# Mutational analysis of a minibinder designed against putative Rpb8-PA

The target was the putative Rpb8-PA of *Monocercomonoides exilis*, possibly a single domain of that protein.

Target sequence: MSTRAIISDIFLVTAVDSEGKRFKSVSRIEAKSDSFDFRLRLDYNCDIYNLPLGQSFSLAISPITDETLIPSYDYVMSGTVFKEEFEKPDKLVLYASFGGLLMELVGLAPHLEKIVQDDEIYLLIKKI

The site comprised a sheet surface, including Arg28, Asp43, Phe82, Ser97 and Leu102, and adjoining loops, including Glu19–Phe23 and Gly99–Gly100. The binder was a helical protein of 64 residues.

Starting binder sequence: HMSFREAVEKAYKKGLINEEFKEALIKLVEEYPHLNSEELLEELEKEMKNKSLYEILKHVLEQQ

In silico complex, binder last:
């Protein structure tokens, strides 16, 4: 029986490279989630994966110590949470870097509070 | 005061940026050798239009 992810939801891509593109191999998406009302801005390696506008995808976050989910996903990055701050009293913004590929994840504090600065994580993506 | 170059090297050592990003940032430093760290951070925002690198370098520079 596999371990459950810290974060798991279905996201819909709402924008792609809306502020332009500096590196050919990096694409930036904006997405909103279905169940927990997360908002996401994410850099990813577009040489090996494609998340076009309107694509639905499953996103999970797991601790670096738990590799059990990796076989079930199409695209995996490992990285470090380097900043967490309140956007407003009940909303957190989580910042992680995957070797320079940034994630900004906004959500309700109860959903994000178990992830803290310096945590090492997997980000796991699967198209739906 | 941490120099911008020192911040880039620190970010790389911590795994926050990869070698490709490190090389791009060092080229920025070499293009503007007369700017201090704060000025280079502003130039990074304007020229590269890459908010991810801006936020990462800003974070590293603020670690004092």
């Amino acid at each position: 029986m596999s371990t459950r992810a810290i974060i798991s939801d279905i996201f819909l891509v709402t924008a792609v490279d809306s502020e332009g593109k500096r590196f050919k191999s990096v694409s930036r998406i904006e997405a909103k989630s279905d169940s927990f009302d997360f908002r996401l801005r994410l850099d990813y390696n577009c040489d090996i994966y494609n998340l076009p506008l309107g694509q639905s995808f499953s996103l999970a976050i797991s601790p670096i110590t738990d590799e059990t989910l990796i076989p079930s996903y199409d695209y995996v990055m490992s990285g470090t949470v380097f900043k967490e701050e309140f956007e407003k009293p009940d909303k957190l913004v989580l910042y992680a870097s995957f070797g320079g590929l940034l994630m900004e994840l906004v959500g309700l504090a109860p959903h994000l509070e178990k992830i803290v600065q310096d945590d090492e994580i997997y980000l796991l993506i699967k198209k739906i | 005061h941490m120099s911008f170059r020192e911040a880039v090297e620190k970010a790389y050592k911590k795994g926050l940026i990869n070698e490709e990003f490190k090389e791009a940032l060092i080229k920025l430093v070499e293009e503007y050798p007369h700017l201090n760290s704060e000025e280079l951070l502003e130039e990074l925002e304007k020229e590269m239009k890459n908010k991810s690198l801006y936020e990462i370098l800003k974070h590293v520079l603020e670690q004092q």

All complexes were modeled, and all outcomes were computed from them rather than measured. Each variant was built on, and compared with, the best design so far. Mutations refer to the binder.

## 1. p.Lys51Tyr + p.Ser52Val

The variant p.Lys51Tyr + p.Ser52Val was a poorer predicted binder. In binder helix 4, Lys51 had formed a salt bridge with target Glu19, while Ser52 hydrogen-bonded to target Arg28 and Asp43 and lay against Leu102. Tyrosine lacks the charge and valine the hydroxyl, so either might have contributed. The variant could not be placed reliably.

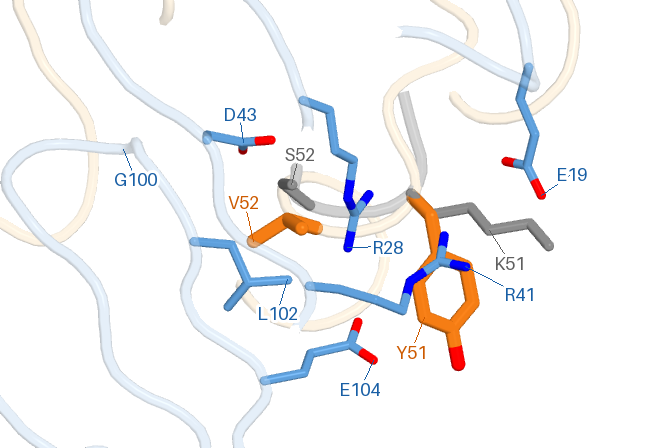
p.Lys51Tyr + p.Ser52Val overlaid on the earlier pose near target Glu19, Arg28 and Asp43, with old side chains gray, new ones orange and target residues blue. The close-ups each come from a single predicted structure, whose polar contacts are dashed; some don't hold up in repeat predictions, and the text doesn't count them.

## 2. p.Ile17Thr + p.Met48Ile

With p.Ile17Thr + p.Met48Ile, the design came out behind in the prediction. Of these binder loop residues, Ile17 had only grazed target Gly99 and Gly100, and Met48 had rested on target Phe23. No dependable binding mode emerged, leaving the cause unresolved.

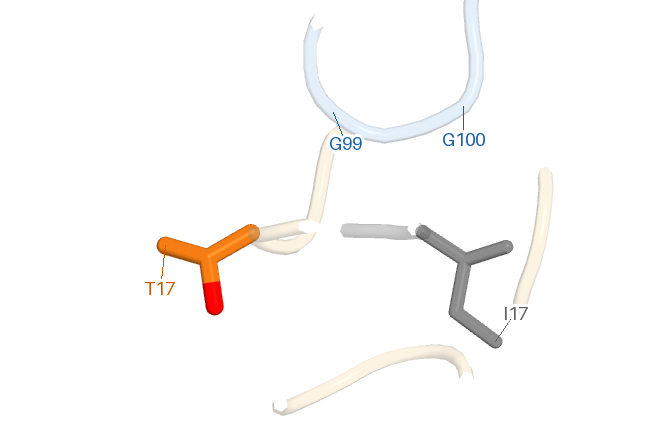
p.Ile17Thr overlaid on the earlier pose, beside target Gly99 and Gly100.

## 3. p.Ser52Asp

The mutation p.Ser52Asp was predicted to weaken binding. The serine had linked target Arg28 and Asp43. Although aspartate could pair with the arginine, repulsion from Asp43 may have outweighed this; the modeled placement was too uncertain to tell.

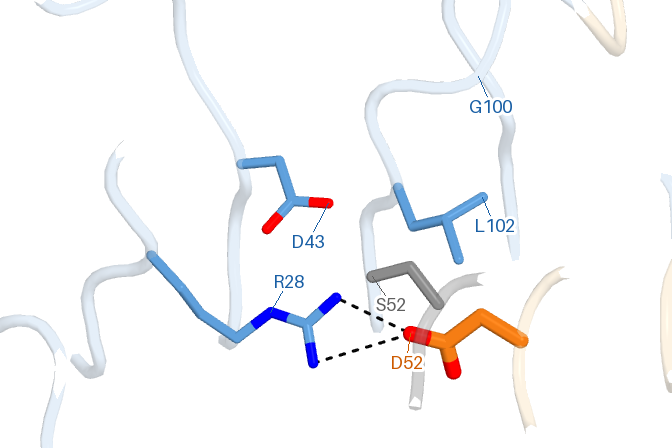
p.Ser52Asp with target Arg28, Asp43, Gly100 and Leu102.

## 4. p.Met48Arg

The variant p.Met48Arg was a far better predicted binder and became the best design so far. Methionine's packing on target Phe23 gave way to a glancing contact between arginine and target Arg22. Binder Asn50 also settled against Arg22, while binder Glu55 approached the similarly charged target Glu104. The loop may have sat more favorably, but these contacts did not account for so large a gain.

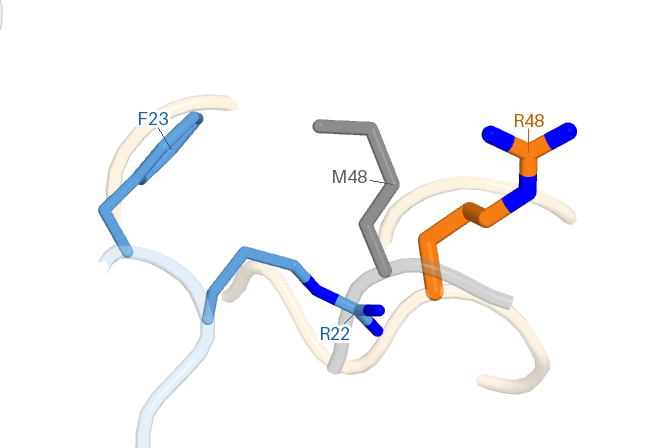
p.Met48Arg with target Arg22 and Phe23.

## 5. p.Leu16Gly

Much weaker binding was predicted for p.Leu16Gly. From its binder loop, Leu16 had packed against target Thr80, Phe82 and Ser97, and its backbone had hydrogen-bonded to Ser97 and the Gly100 backbone. Glycine removes the side chain and adds flexibility, which probably undid this anchor. No well-defined complex resulted.

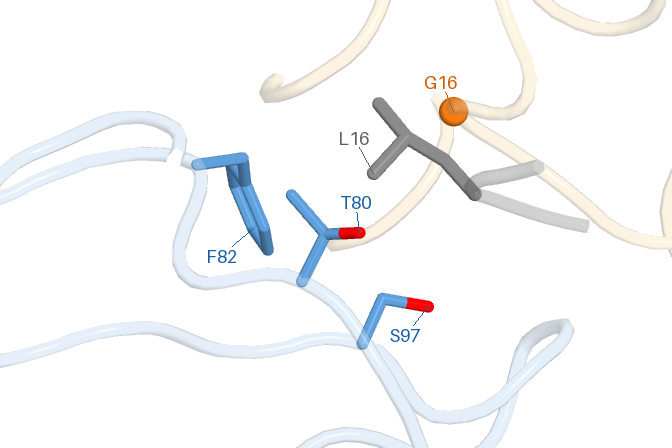
p.Leu16Gly overlaid on the earlier pose, near target Thr80, Phe82 and Ser97.

## 6. p.Leu16Ile + p.Leu53Ile

The pair p.Leu16Ile + p.Leu53Ile was far inferior by the score. Binder Leu53, in helix 4, had merely brushed target Gly100, whereas Leu16 was closely engaged. Isoleucine branches nearer the backbone and may have disturbed the packing or hydrogen bonds at position 16. However, neither mutation was tested alone, and the docking was unreliable.

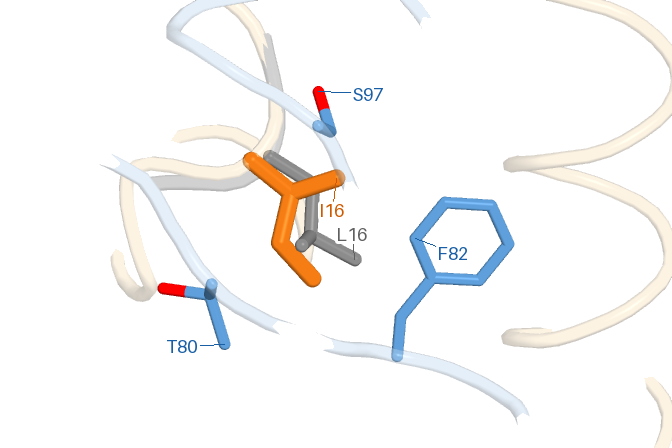
p.Leu16Ile with target Thr80, Phe82 and Ser97.

## 7. p.Ile17Asp + p.Glu47Arg

The prediction put p.Ile17Asp + p.Glu47Arg far behind. Binder Ile17 had lightly touched target Gly99 and Gly100, and Glu47, in a binder loop, had no consistent target partner. A charge beside Leu16 might have unsettled that loop, but without a trustworthy placement the charge reversal at position 47 could not be excluded as the cause.

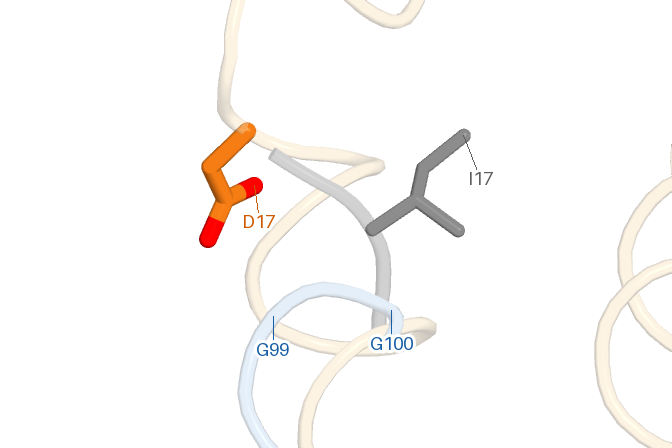
p.Ile17Asp overlaid on the earlier pose, beside target Gly99 and Gly100.

## 8. p.Lys49Tyr

The variant p.Lys49Tyr was predicted to bind more weakly. The binder's loop lysine had only skimmed target Arg22, whereas tyrosine lay across Gly20, Lys21 and Arg22. Binder Leu53 also gained packing against target Phe23. The broader contact did not explain the decline.

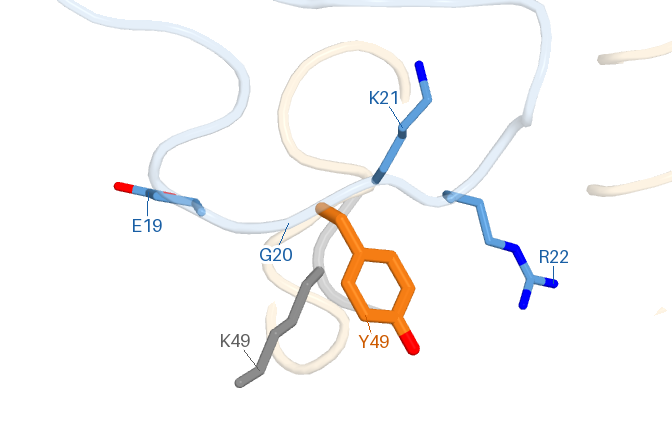
p.Lys49Tyr with target Glu19, Gly20, Lys21 and Arg22.

## 9. p.Ile17Val + p.Lys51Arg

The combination p.Ile17Val + p.Lys51Arg came out ahead in the prediction, and both mutations were carried forward. Valine kept the light contact with target Gly99 and Gly100, and arginine, like the lysine before it, sat near the positive target Arg41. Binder Leu53 gained packing on target Phe23, while Leu16 lost contact with target Thr80. A subtle repositioning may have helped, but neither mutation could be credited individually.

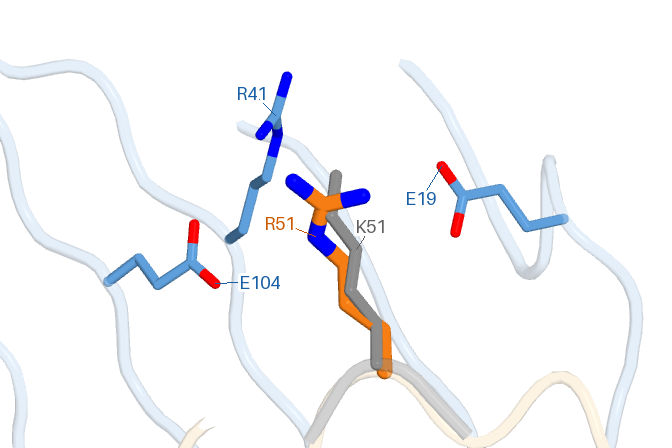
p.Lys51Arg with target Glu19, Arg41 and Glu104.

## 10. p.Ser52His

Introducing p.Ser52His gave a much poorer predicted binder. Histidine retained serine's contact with target Leu102 and reached Phe23, but lost the hydrogen bond to Asp43. Its ring was perhaps too bulky to form suitable hydrogen bonds here.

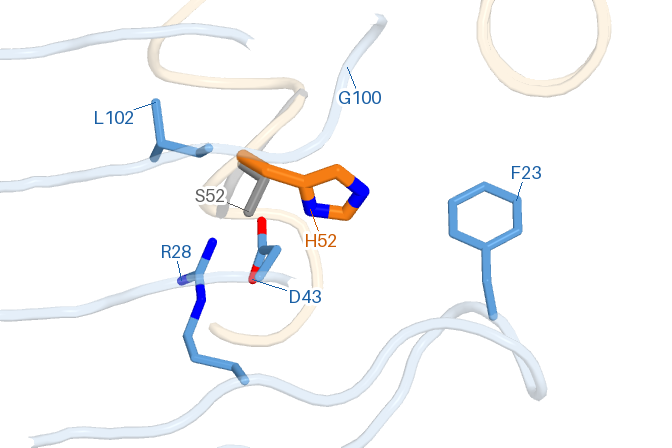
p.Ser52His with target Phe23, Arg28, Asp43, Gly100 and Leu102.

## 11. p.Phe21Leu

By the score, p.Phe21Leu was greatly inferior. Phe21, in binder helix 2, had nestled against target Phe23, Gly99, Gly100 and Leu101. Leucine is hydrophobic but smaller and not flat, and probably could not cover this patch. Its complex was poorly defined.

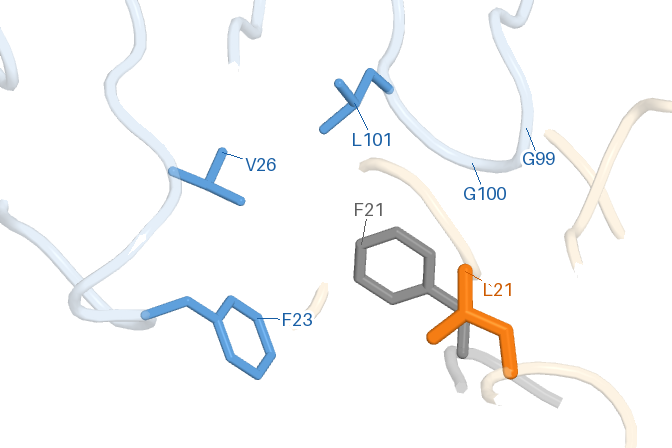
p.Phe21Leu with target Phe23, Val26, Gly99, Gly100 and Leu101.

## 12. p.Phe21Leu + p.Arg51Ala

The variant p.Phe21Leu + p.Arg51Ala was predicted to bind far more weakly and had no reliable placement. Alanine removed the positive charge near target Arg41, but this did not compensate for replacing the binder's aromatic ring, which alone had caused a large decline.

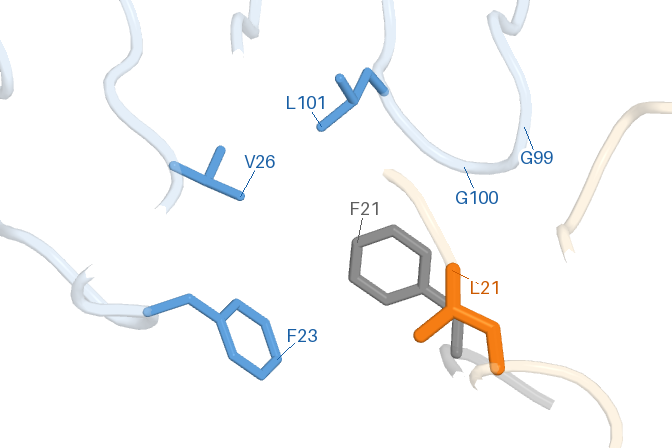
p.Phe21Leu with target Phe23, Val26, Gly99, Gly100 and Leu101.

## 13. p.Asn18Gln + p.Leu53Phe

With p.Asn18Gln + p.Leu53Phe, the design fell well behind in the prediction. In the binder loop, Gln18 preserved asparagine's packing and backbone hydrogen bond with target Gly99. Phe53 kept leucine's contact with target Phe23 and reached Arg22, but neighboring binder Ser52 lost its hydrogen bond to target Asp43. The larger ring may have shifted helix 4, although its effect was not isolated.

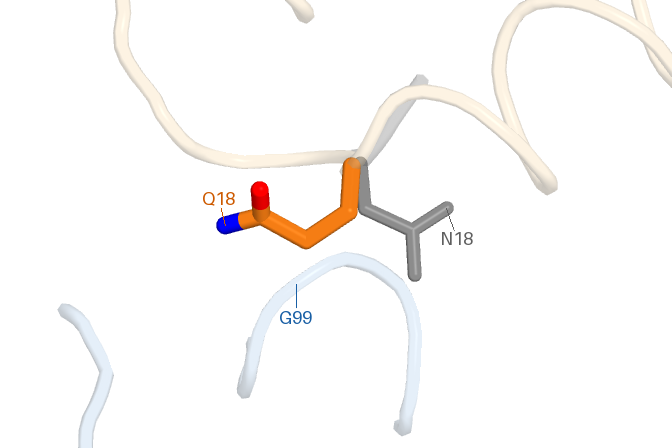
p.Asn18Gln with target Gly99.

## 14. p.Arg48Asn + p.His59Tyr

The variant p.Arg48Asn + p.His59Tyr was roughly level by the score and was not retained. At binder position 48, a backbone hydrogen bond to target Arg22 was replaced by one to Arg28, with packing on Glu19. In helix 4, Tyr59 still lay against target Phe82 but exchanged histidine's hydrogen bond to that residue's backbone for one to Gln117. Binder Glu20 gained contact with target Phe23, and Ser52 lost its bond to target Asp43. Gains and losses may have canceled.

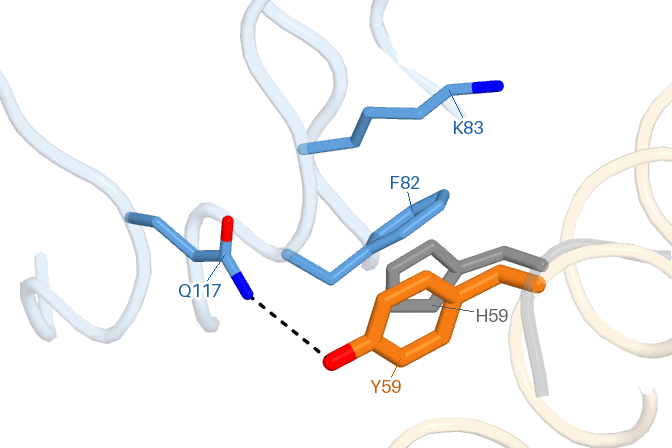
p.His59Tyr with target Phe82, Lys83 and Gln117.

## 15. p.Ser52Asn

Tighter binding was predicted for p.Ser52Asn, which was carried forward. Asparagine stayed against target Leu102 and replaced serine's hydrogen bond to Asp43 with bonds to Arg28 and the Gly100 backbone. The backbones of binder Arg48 and Lys49 also engaged Arg28, and binder Glu55 no longer sat near target Glu104. A compact, neutral amide can both donate and accept hydrogen bonds, which plausibly suited this position better than aspartate's charge or histidine's bulk.

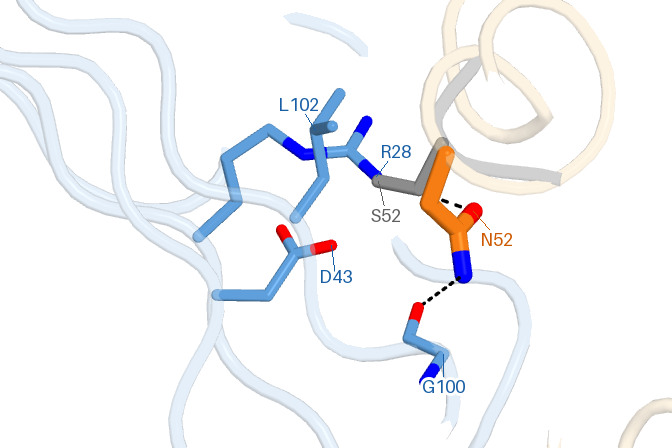
p.Ser52Asn with target Arg28, Asp43, Gly100 and Leu102.

## 16. p.Leu16Ile + p.Glu55Trp

The pair p.Leu16Ile + p.Glu55Trp was a far poorer predicted binder. Binder Leu16 had gripped target Phe82, Ser97 and Gly100. Glu55, in helix 4, had rested on target Leu102 and formed a salt bridge with Lys83, which tryptophan cannot make. As in variant 6, which also carried Ile16, no credible binding mode emerged. This cast suspicion on isoleucine without isolating it.

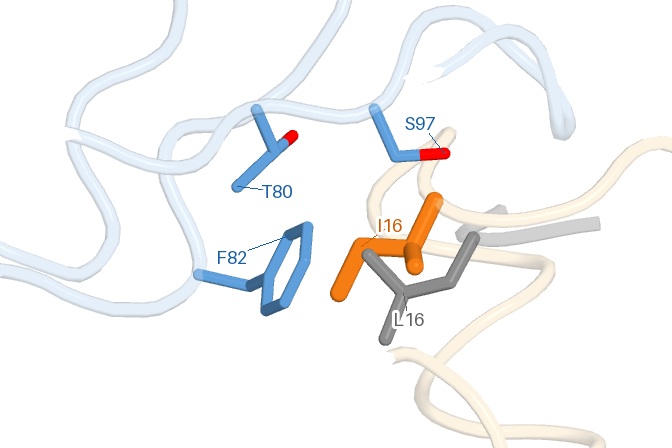
p.Leu16Ile with target Thr80, Phe82 and Ser97.

## Final design and interface preferences

The best design overall was variant 15, carrying p.Ile17Val + p.Met48Arg + p.Lys51Arg + p.Ser52Asn. It was a far better predicted binder than the starting design, with a confidently modeled interface.

Final binder sequence: HMSFREAVEKAYKKGLVNEEFKEALIKLVEEYPHLNSEELLEELEKERKNRNLYEILKHVLEQQ

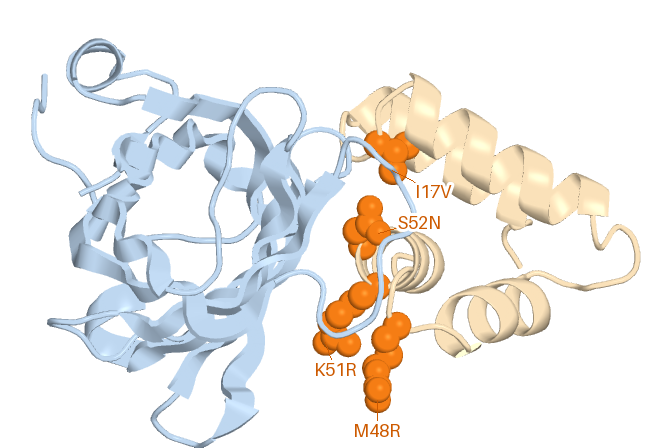
The final complex, with the target pale blue, the binder pale orange and side chains differing from the start as orange spheres.

The predictions favored a hydrophobic center built on binder Leu16, against target Phe82 and Ser97, and an aromatic Phe21, against target Phe23, Val26 and Gly99–Leu101. Backbone hydrogen bonds from binder positions 16 and 18 secured the target's glycine loop. Binder Ile56 and His59 also covered Phe82, while Ala24 and Leu53 covered Phe23.

Around this center, the predictions favored a small, neutral, polar residue at binder position 52, preferably asparagine. They also preferred arginine to methionine at position 48, although a variant with asparagine there held level. In the final model, binder Arg48, Arg51 and Glu55 formed salt bridges with target Glu19, Glu104 and Lys83, respectively, although Arg51 remained near Arg41.

The predictions disfavored glycine at position 16, leucine at 21, tyrosine at 49, and aspartate or histidine at 52. Isoleucine at 16 and polar residues at 17 were suspect, though tested only alongside other mutations. Larger side chains that simply touched more of the target were not rewarded.